How does a small helical protein grip a surface that offers few charges or hydrogen-bonding groups? The site here, on large ribosomal subunit protein uL10 from an Oscillospiraceae bacterium, is largely helical and rich in leucine, valine and isoleucine, with scattered polar residues.

Target sequence: MPSEKILENKKRMVEDISGKLKDAAAIILVDYKGINVSNDTSLRSEMRDSGIEYFVAKNSIMKYVCESIGLDEFIPSLEGTTSIAVSKDDAVAPARIIQKYSDKLRSKGIFKSKIGYIDGKYADPEQIKVIAKLPSREVLVAQVAGSLNGIIASLARAISEVANKQSA

Starting minibinder, 75 residues long: SMLRDAERAAREFRRVMMDHIERGVSSEESRRRFEEARRRLLRIGEGFSPAGRRFARRLIRAAEELFQKVLIVFQ

A model of the two together, with the target as the first chain:
Amino acid sequence: MPSEKILENKKRMVEDISGKLKDAAAIILVDYKGINVSNDTSLRSEMRDSGIEYFVAKNSIMKYVCESIGLDEFIPSLEGTTSIAVSKDDAVAPARIIQKYSDKLRSKGIFKSKIGYIDGKYADPEQIKVIAKLPSREVLVAQVAGSLNGIIASLARAISEVANKQSA
Amino acid sequence: SMLRDAERAAREFRRVMMDHIERGVSSEESRRRFEEARRRLLRIGEGFSPAGRRFARRLIRAAEELFQKVLIVFQ
């Protein structure tokens, strides 16, 4: 029977990590086996700069975390080496950074996403790859509002150029 | 006029996407409304010059690219 101190420390780790994952905009599990120190350091720097928490936890601890907050579909992926990327407010940035390093390290066959939970939906590695190329929600709303205006402005310019040519 | 028609079409595409984002219109209904807007612009564009028809297709393509992103991000 493990000591009460060991059980209490596990409970505390589960509670701490559960608080980090609850209501996050994106959570991605990654197989980080084989990443070298240089890439790991630059990866962690990019994660920090984007407000993303990136950490390693034991699979047994993460199983209890996932059970406690209802992320049961993560559980089959909790085998082998696992790191966790969490963003509270940017659904795209974790996928973008992870995919950047996955692409960089593809020739070595290392550093691959396992599964994500992004904006309330699970995502497999192919879906994470697509999401990696998308803008954030705020940027996308701005793009919806503004992008078609540029196309309309180019039409207005083309019409004006034809009119000026005819009057000349 | 072609410019007025293009402006109206752009507003319609934006409305479909913003209703999906803001009002939670389902992806299936949003796709239906988008396709209707696309067909409407193509029908109006039958009266455009060849250059105008190329412009209409460019507007549709740009709207379609944005719409696919919206459907993924704002499920």

All structures and effects on binding come from computation, and none is measured. Mutations are always in the binder, and each variant is compared with the parent sequence, the best design up to that point.

Does L3->M/R14->H/K69->V render the binder less effective at binding the target?

Prediction: Yes, far less effective. In the parent sequence, L3 rests on target L155 and A156, and K69 on target L134 and L140. Binder R14 lies over target V144 and A145 and hydrogen-bonds to target N149. Histidine and valine may lack the reach of the long side chains they replace, but the variant has no reliable modelled position in which to check this.

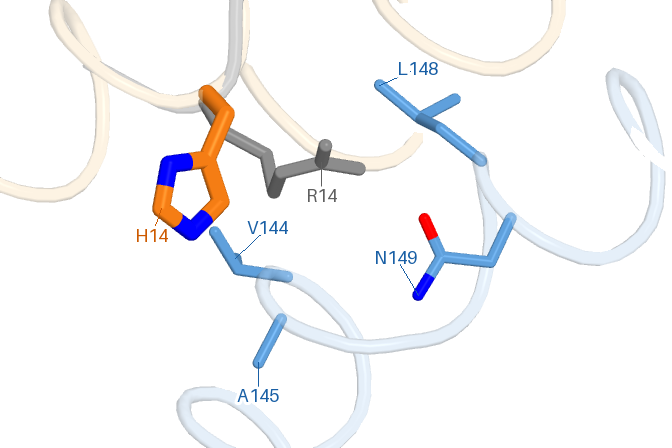
R14->H near target V144, A145 and N149, with the old side chain gray, the new one orange and target residues blue. These views use one predicted model apiece and draw its polar contacts as dashes; the text goes by what most predictions agree on, which may be fewer bonds.

Is binding preserved, improved, or reduced following L59->S/F74->H?

Prediction: Reduced. Binder L59 sits against target L148 and I151, whereas serine only grazes I151. Binder F74 covers target R137, L140 and V141, whereas histidine keeps only R137. Both polar replacements probably bury less hydrophobic surface. Elsewhere, binder A10 loses target L148, while binder F48 gains target I159.

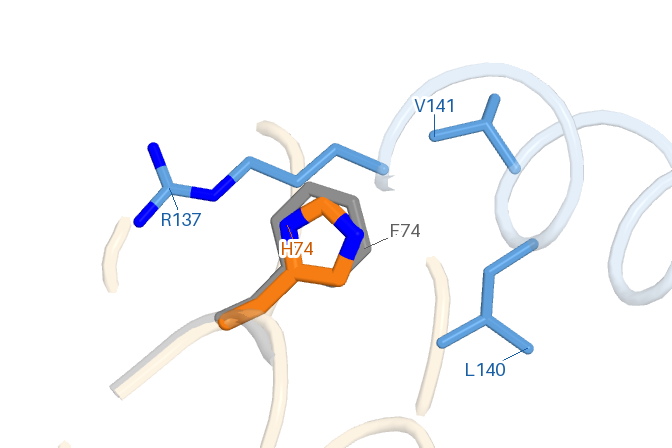
F74->H beside target R137, L140 and V141.

Hypothetically, would L66->R/V70->T make binding worse or better?

Prediction: Neither, to any clear degree. Arginine keeps leucine's contacts with target Q143 and V144 and adds a hydrogen bond to the Q143 backbone. Threonine only brushes target L140 and V144, loosening valine's hold on L140. Binder I21 also gains target V144, and binder Q75 gains target A25. Gains and losses may cancel, and the parent sequence stays.

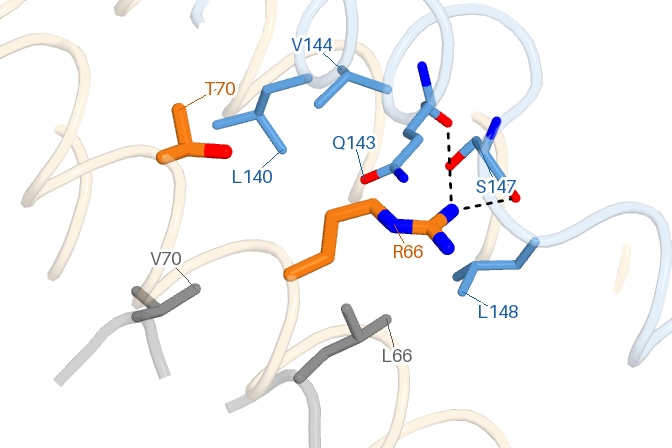
L66->R/V70->T with target L140, Q143 and V144.

How does I21->Y/Q75->N rate as a modification to binding?

Prediction: Beneficial, most likely. On the binder's first helix, I21 reaches only target V141, while the larger tyrosine spans V141 and V144, although binder M18 loses V144. At the binder's tail, asparagine settles against target D119, where glutamine merely skims target K121. Either mutation could explain the gain, and both enter the parent sequence.

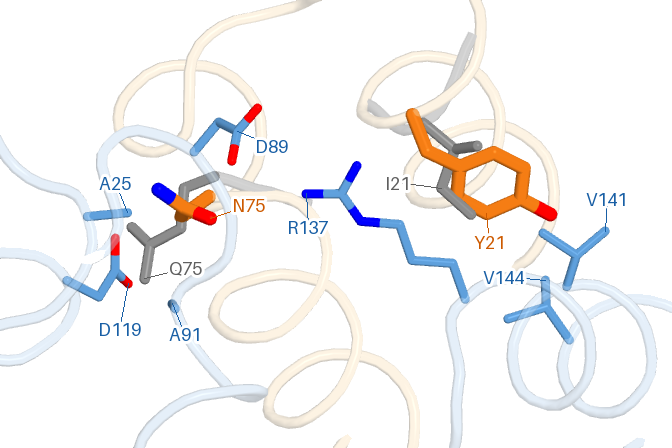
I21->Y/Q75->N with target D119, V141 and V144.

Briefly: R58->L/K69->E and binding?

Prediction: Impairs it severely. The variant cannot be placed with confidence. In the parent's third helix, R58 lightly touches target I151 and S154, and K69 leans on target L134 and L140. Lysine's hydrocarbon stem can serve as a hydrophobic surface, a job that shorter, negatively charged glutamate may do poorly.

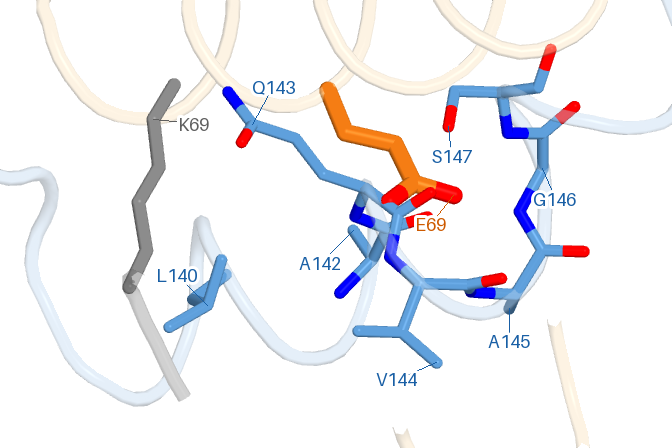
K69->E near target L140 and Q143.

Does A63->M/F74->E/N75->S make the binder less effective?

Prediction: Yes, much less, with no dependable bound arrangement. Little A63 fits against target L148, where methionine may be crowded. Glutamate puts a charge where F74 covers target L140 and V141, a cost that nearby target R137 may not repay. Serine might also lose the tail's contact with target D119.

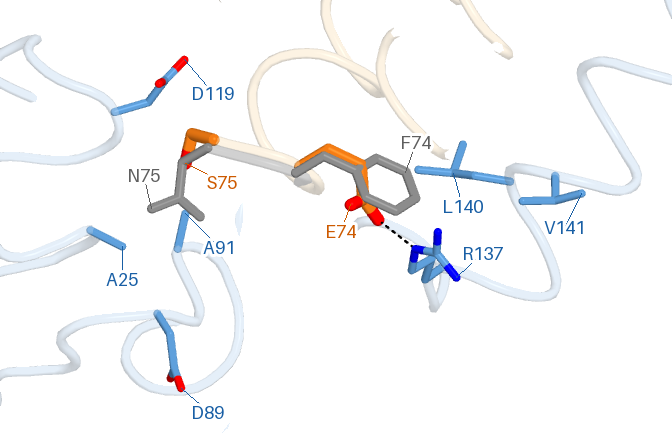
F74->E/N75->S with target D119, R137, L140 and V141.

Is binding preserved, improved, or reduced following F13->Y/R58->K/I72->V?

Prediction: Greatly reduced. Binder F13 only grazes target L148, as R58 does target I151 and S154, while I72 rests on target L134. Valine may shorten that last contact, but the contacts do not explain why such conservative changes leave the binder's placement uncertain.

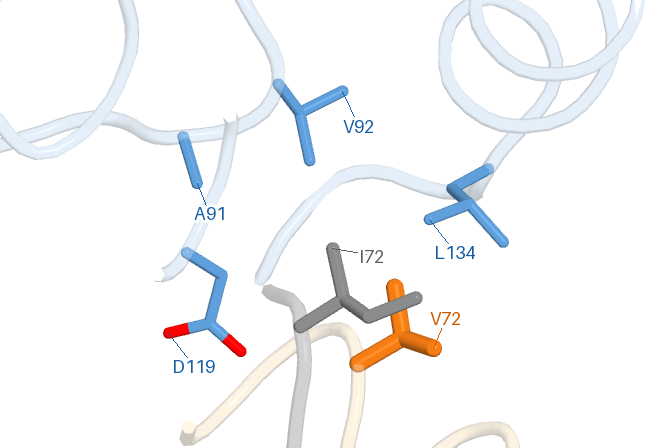
I72->V near target V92 and L134.

Would R14->L/L71->T/I72->L make this binder worse or better?

Prediction: Far worse, and no convincing complex emerges. Leucine cannot reproduce R14's hydrogen bond to target N149. Binder L71 has only glancing contact with target D119, and I72->L reshapes the side chain facing target L134. The missing hydrogen bond is a plausible cause, though it is not isolated.

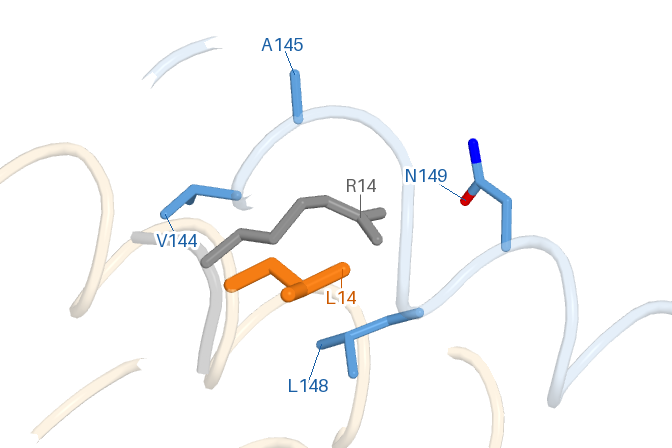
R14->L near target V144, A145 and N149.

How would you rate K69->L/F74->D for binding?

Prediction: Very harmful, most likely. The parent's K69 and F74 both lie against target L140, and the variant finds no clear seat. Leucine is at least hydrophobic, but small, charged aspartate seems a poor substitute for a ring covering target R137, L140 and V141.

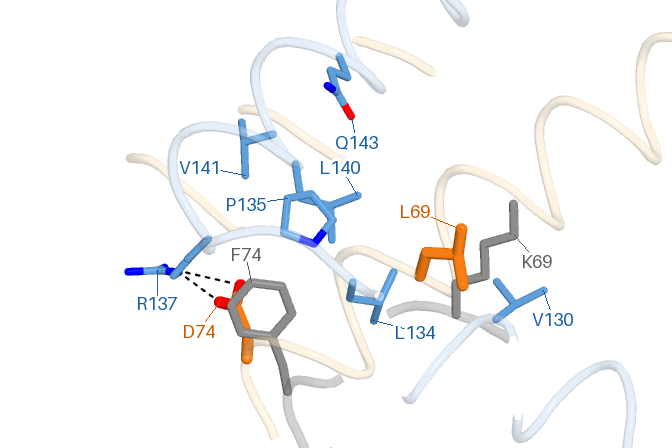
K69->L/F74->D with target L134, R137, L140 and V141.

In short: L66->F/I72->K and binding?

Prediction: Impairs it sharply, leaving the docking unresolved. In the current parent sequence, L66 lies against target Q143 and L148. Flexible arginine is tolerated at this position in an earlier variant, but a rigid ring may fit less easily. Lysine, meanwhile, brings a charge to the spot where I72 meets hydrophobic target L134.

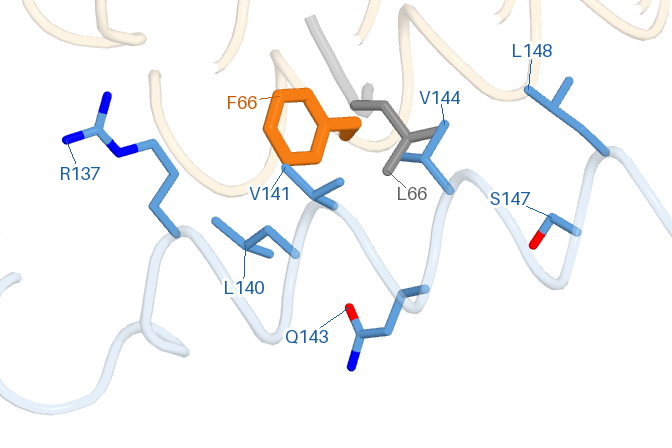
L66->F near target Q143, V144 and L148.

Does M17->F/R58->Y/F74->W render the binder less effective?

Prediction: Yes, by a wide margin. Bulky rings arrive where M17 meets target V144, where R58 skims target I151 and S154, and where F74 covers target R137, L140 and V141. Crowding is a reasonable guess, with no trustworthy complex to confirm it.

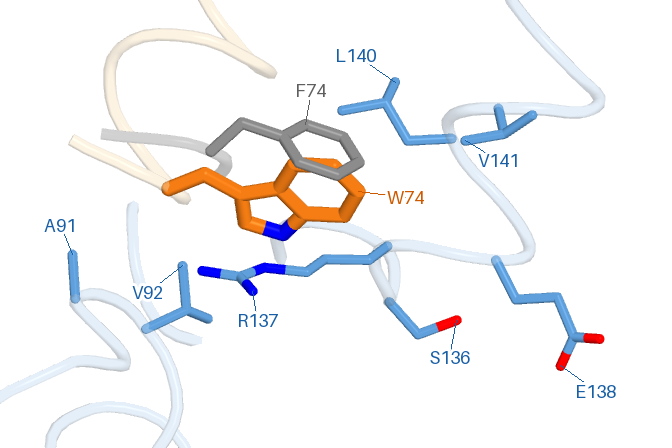
F74->W beside target R137, L140 and V141.

Is binding preserved, improved, or reduced after L66->M/V70->I/F74->Q?

Prediction: Heavily reduced, with the binder's position undetermined. The first two mutations keep hydrophobic side chains where L66 meets target Q143 and L148 and V70 meets target L140. Glutamine replaces F74's flat nonpolar face with an amide, which makes it the likeliest culprit.

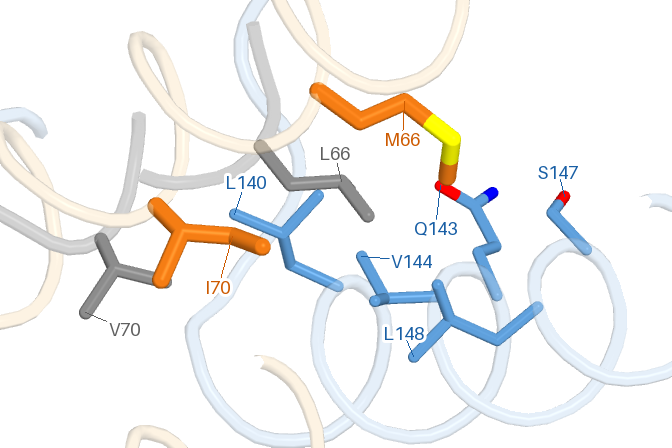
L66->M/V70->I with target L140, Q143 and L148.

Hypothetically, would L3->I/Y21->I/V70->D make binding worse or better?

Prediction: Much worse. No reliable fit is found. Aspartate puts a charge where V70 touches target L140, probably a harsher change than the earlier threonine. The variant also gives up the tyrosine spanning target V141 and V144, and alters the branching of the side chain next to target L155 and A156.

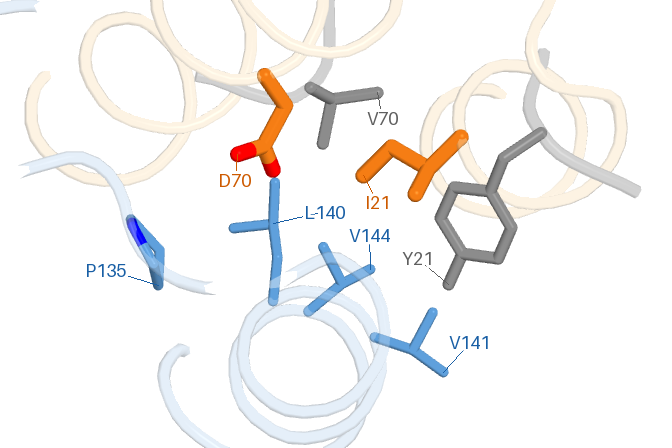
Y21->I/V70->D with target L140, V141 and V144.

How does M2->L/L66->M/F74->R rate for binding?

Prediction: Strongly harmful, most likely, with no well-defined complex. Binder positions 2, facing target L155, and 66, facing target Q143 and L148, stay hydrophobic. Arginine in place of F74, however, may be repelled by target R137 while suiting target L140 and V141 poorly.

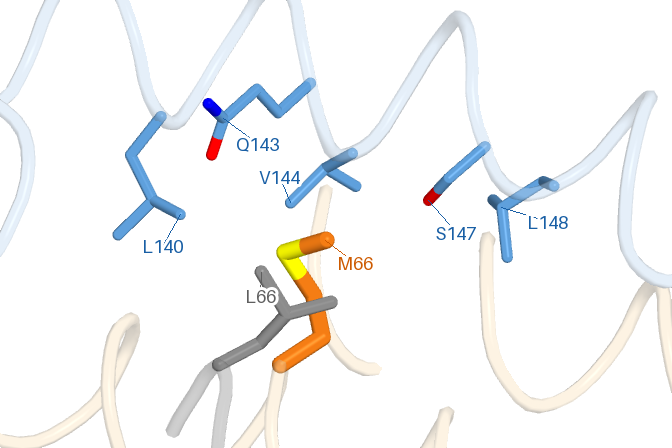
L66->M near target Q143, V144 and L148.

Briefly: K69->I/F74->D/N75->K and binding?

Prediction: Impairs it greatly. Lysine at the tail could in principle pair with target D119, which N75 touches, but no credible arrangement shows this. Replacing both K69 and F74 probably again disrupts the cluster around target L140.

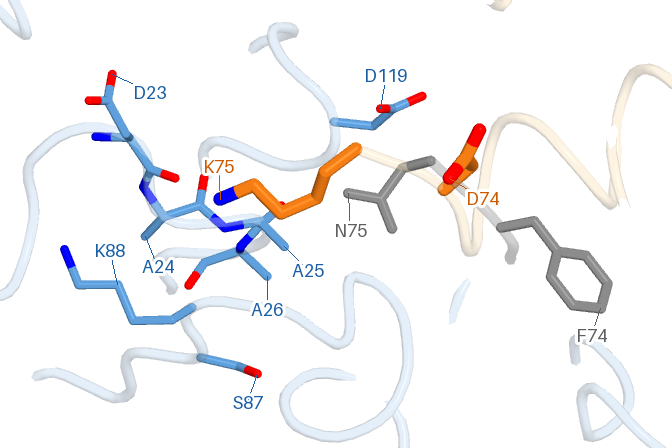
F74->D/N75->K, with target A25, K88 and D119 drawn.

Does S27->A/L41->F/I44->E render the binder less effective?

Prediction: No, more effective. All three positions lie in the binder's second helix and make no lasting contact with the target before or after, so the contacts do not explain the gain. Alanine's helix preference, altered internal packing or a more polar surface might steady the fold. All three mutations are kept.

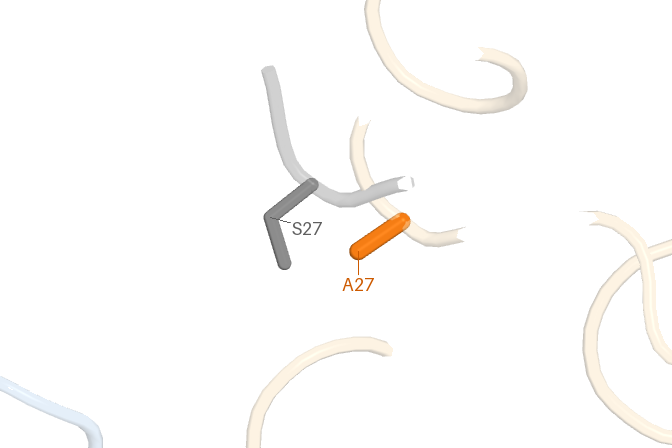
S27->A, with no target residue close enough to draw.

The best design carries I21->Y/S27->A/L41->F/I44->E/Q75->N and is predicted to bind far better than the starting design, with a confidently modelled interface.

Final sequence: SMLRDAERAAREFRRVMMDHYERGVSAEESRRRFEEARRRFLREGEGFSPAGRRFARRLIRAAEELFQKVLIVFN

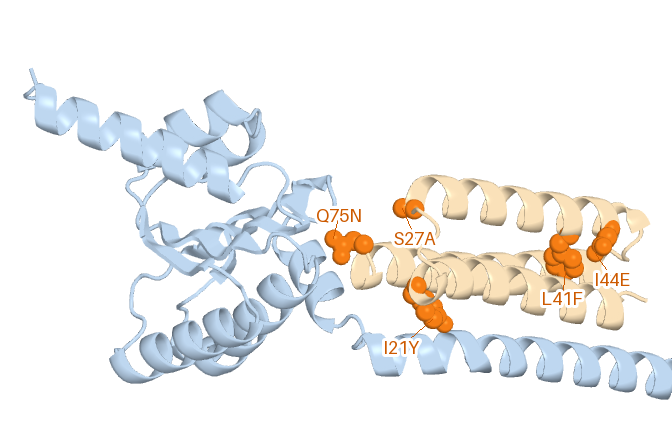
The final complex, with the target pale blue, the binder pale orange and side chains that differ from the start as orange spheres.

The predictions favor a closely fitted, mostly hydrophobic face built from the binder's first and third helices. On the first, M2 and L3 cover target L155, small A10 fits against target L148 and I152, M17 meets target V144, and aromatic Y21 spans target V141 and V144. On the third, nonpolar F55, L59, A63 and L66 follow the target helix from L155 back to Q143, though position 66 can also accept arginine. Binder K69, V70, I72, V73 and F74 enclose the patch formed by target L134, R137, L140 and V141. Hydrogen bonds join binder R14 to target N149, binder R58 to target S154, and the backbone of binder V73 to target R137.

Because the mutations come in groups, single-position preferences remain inferences. The predictions most consistently favor phenylalanine at binder position 74, along with the long side chains of K69 and R14 and isoleucine at 72. They disfavor charges at 70, 72 or 74, a small polar residue at 59, and extra bulk where the fit is already close, while leaving room for changes at the interface's edge and in the helix behind it.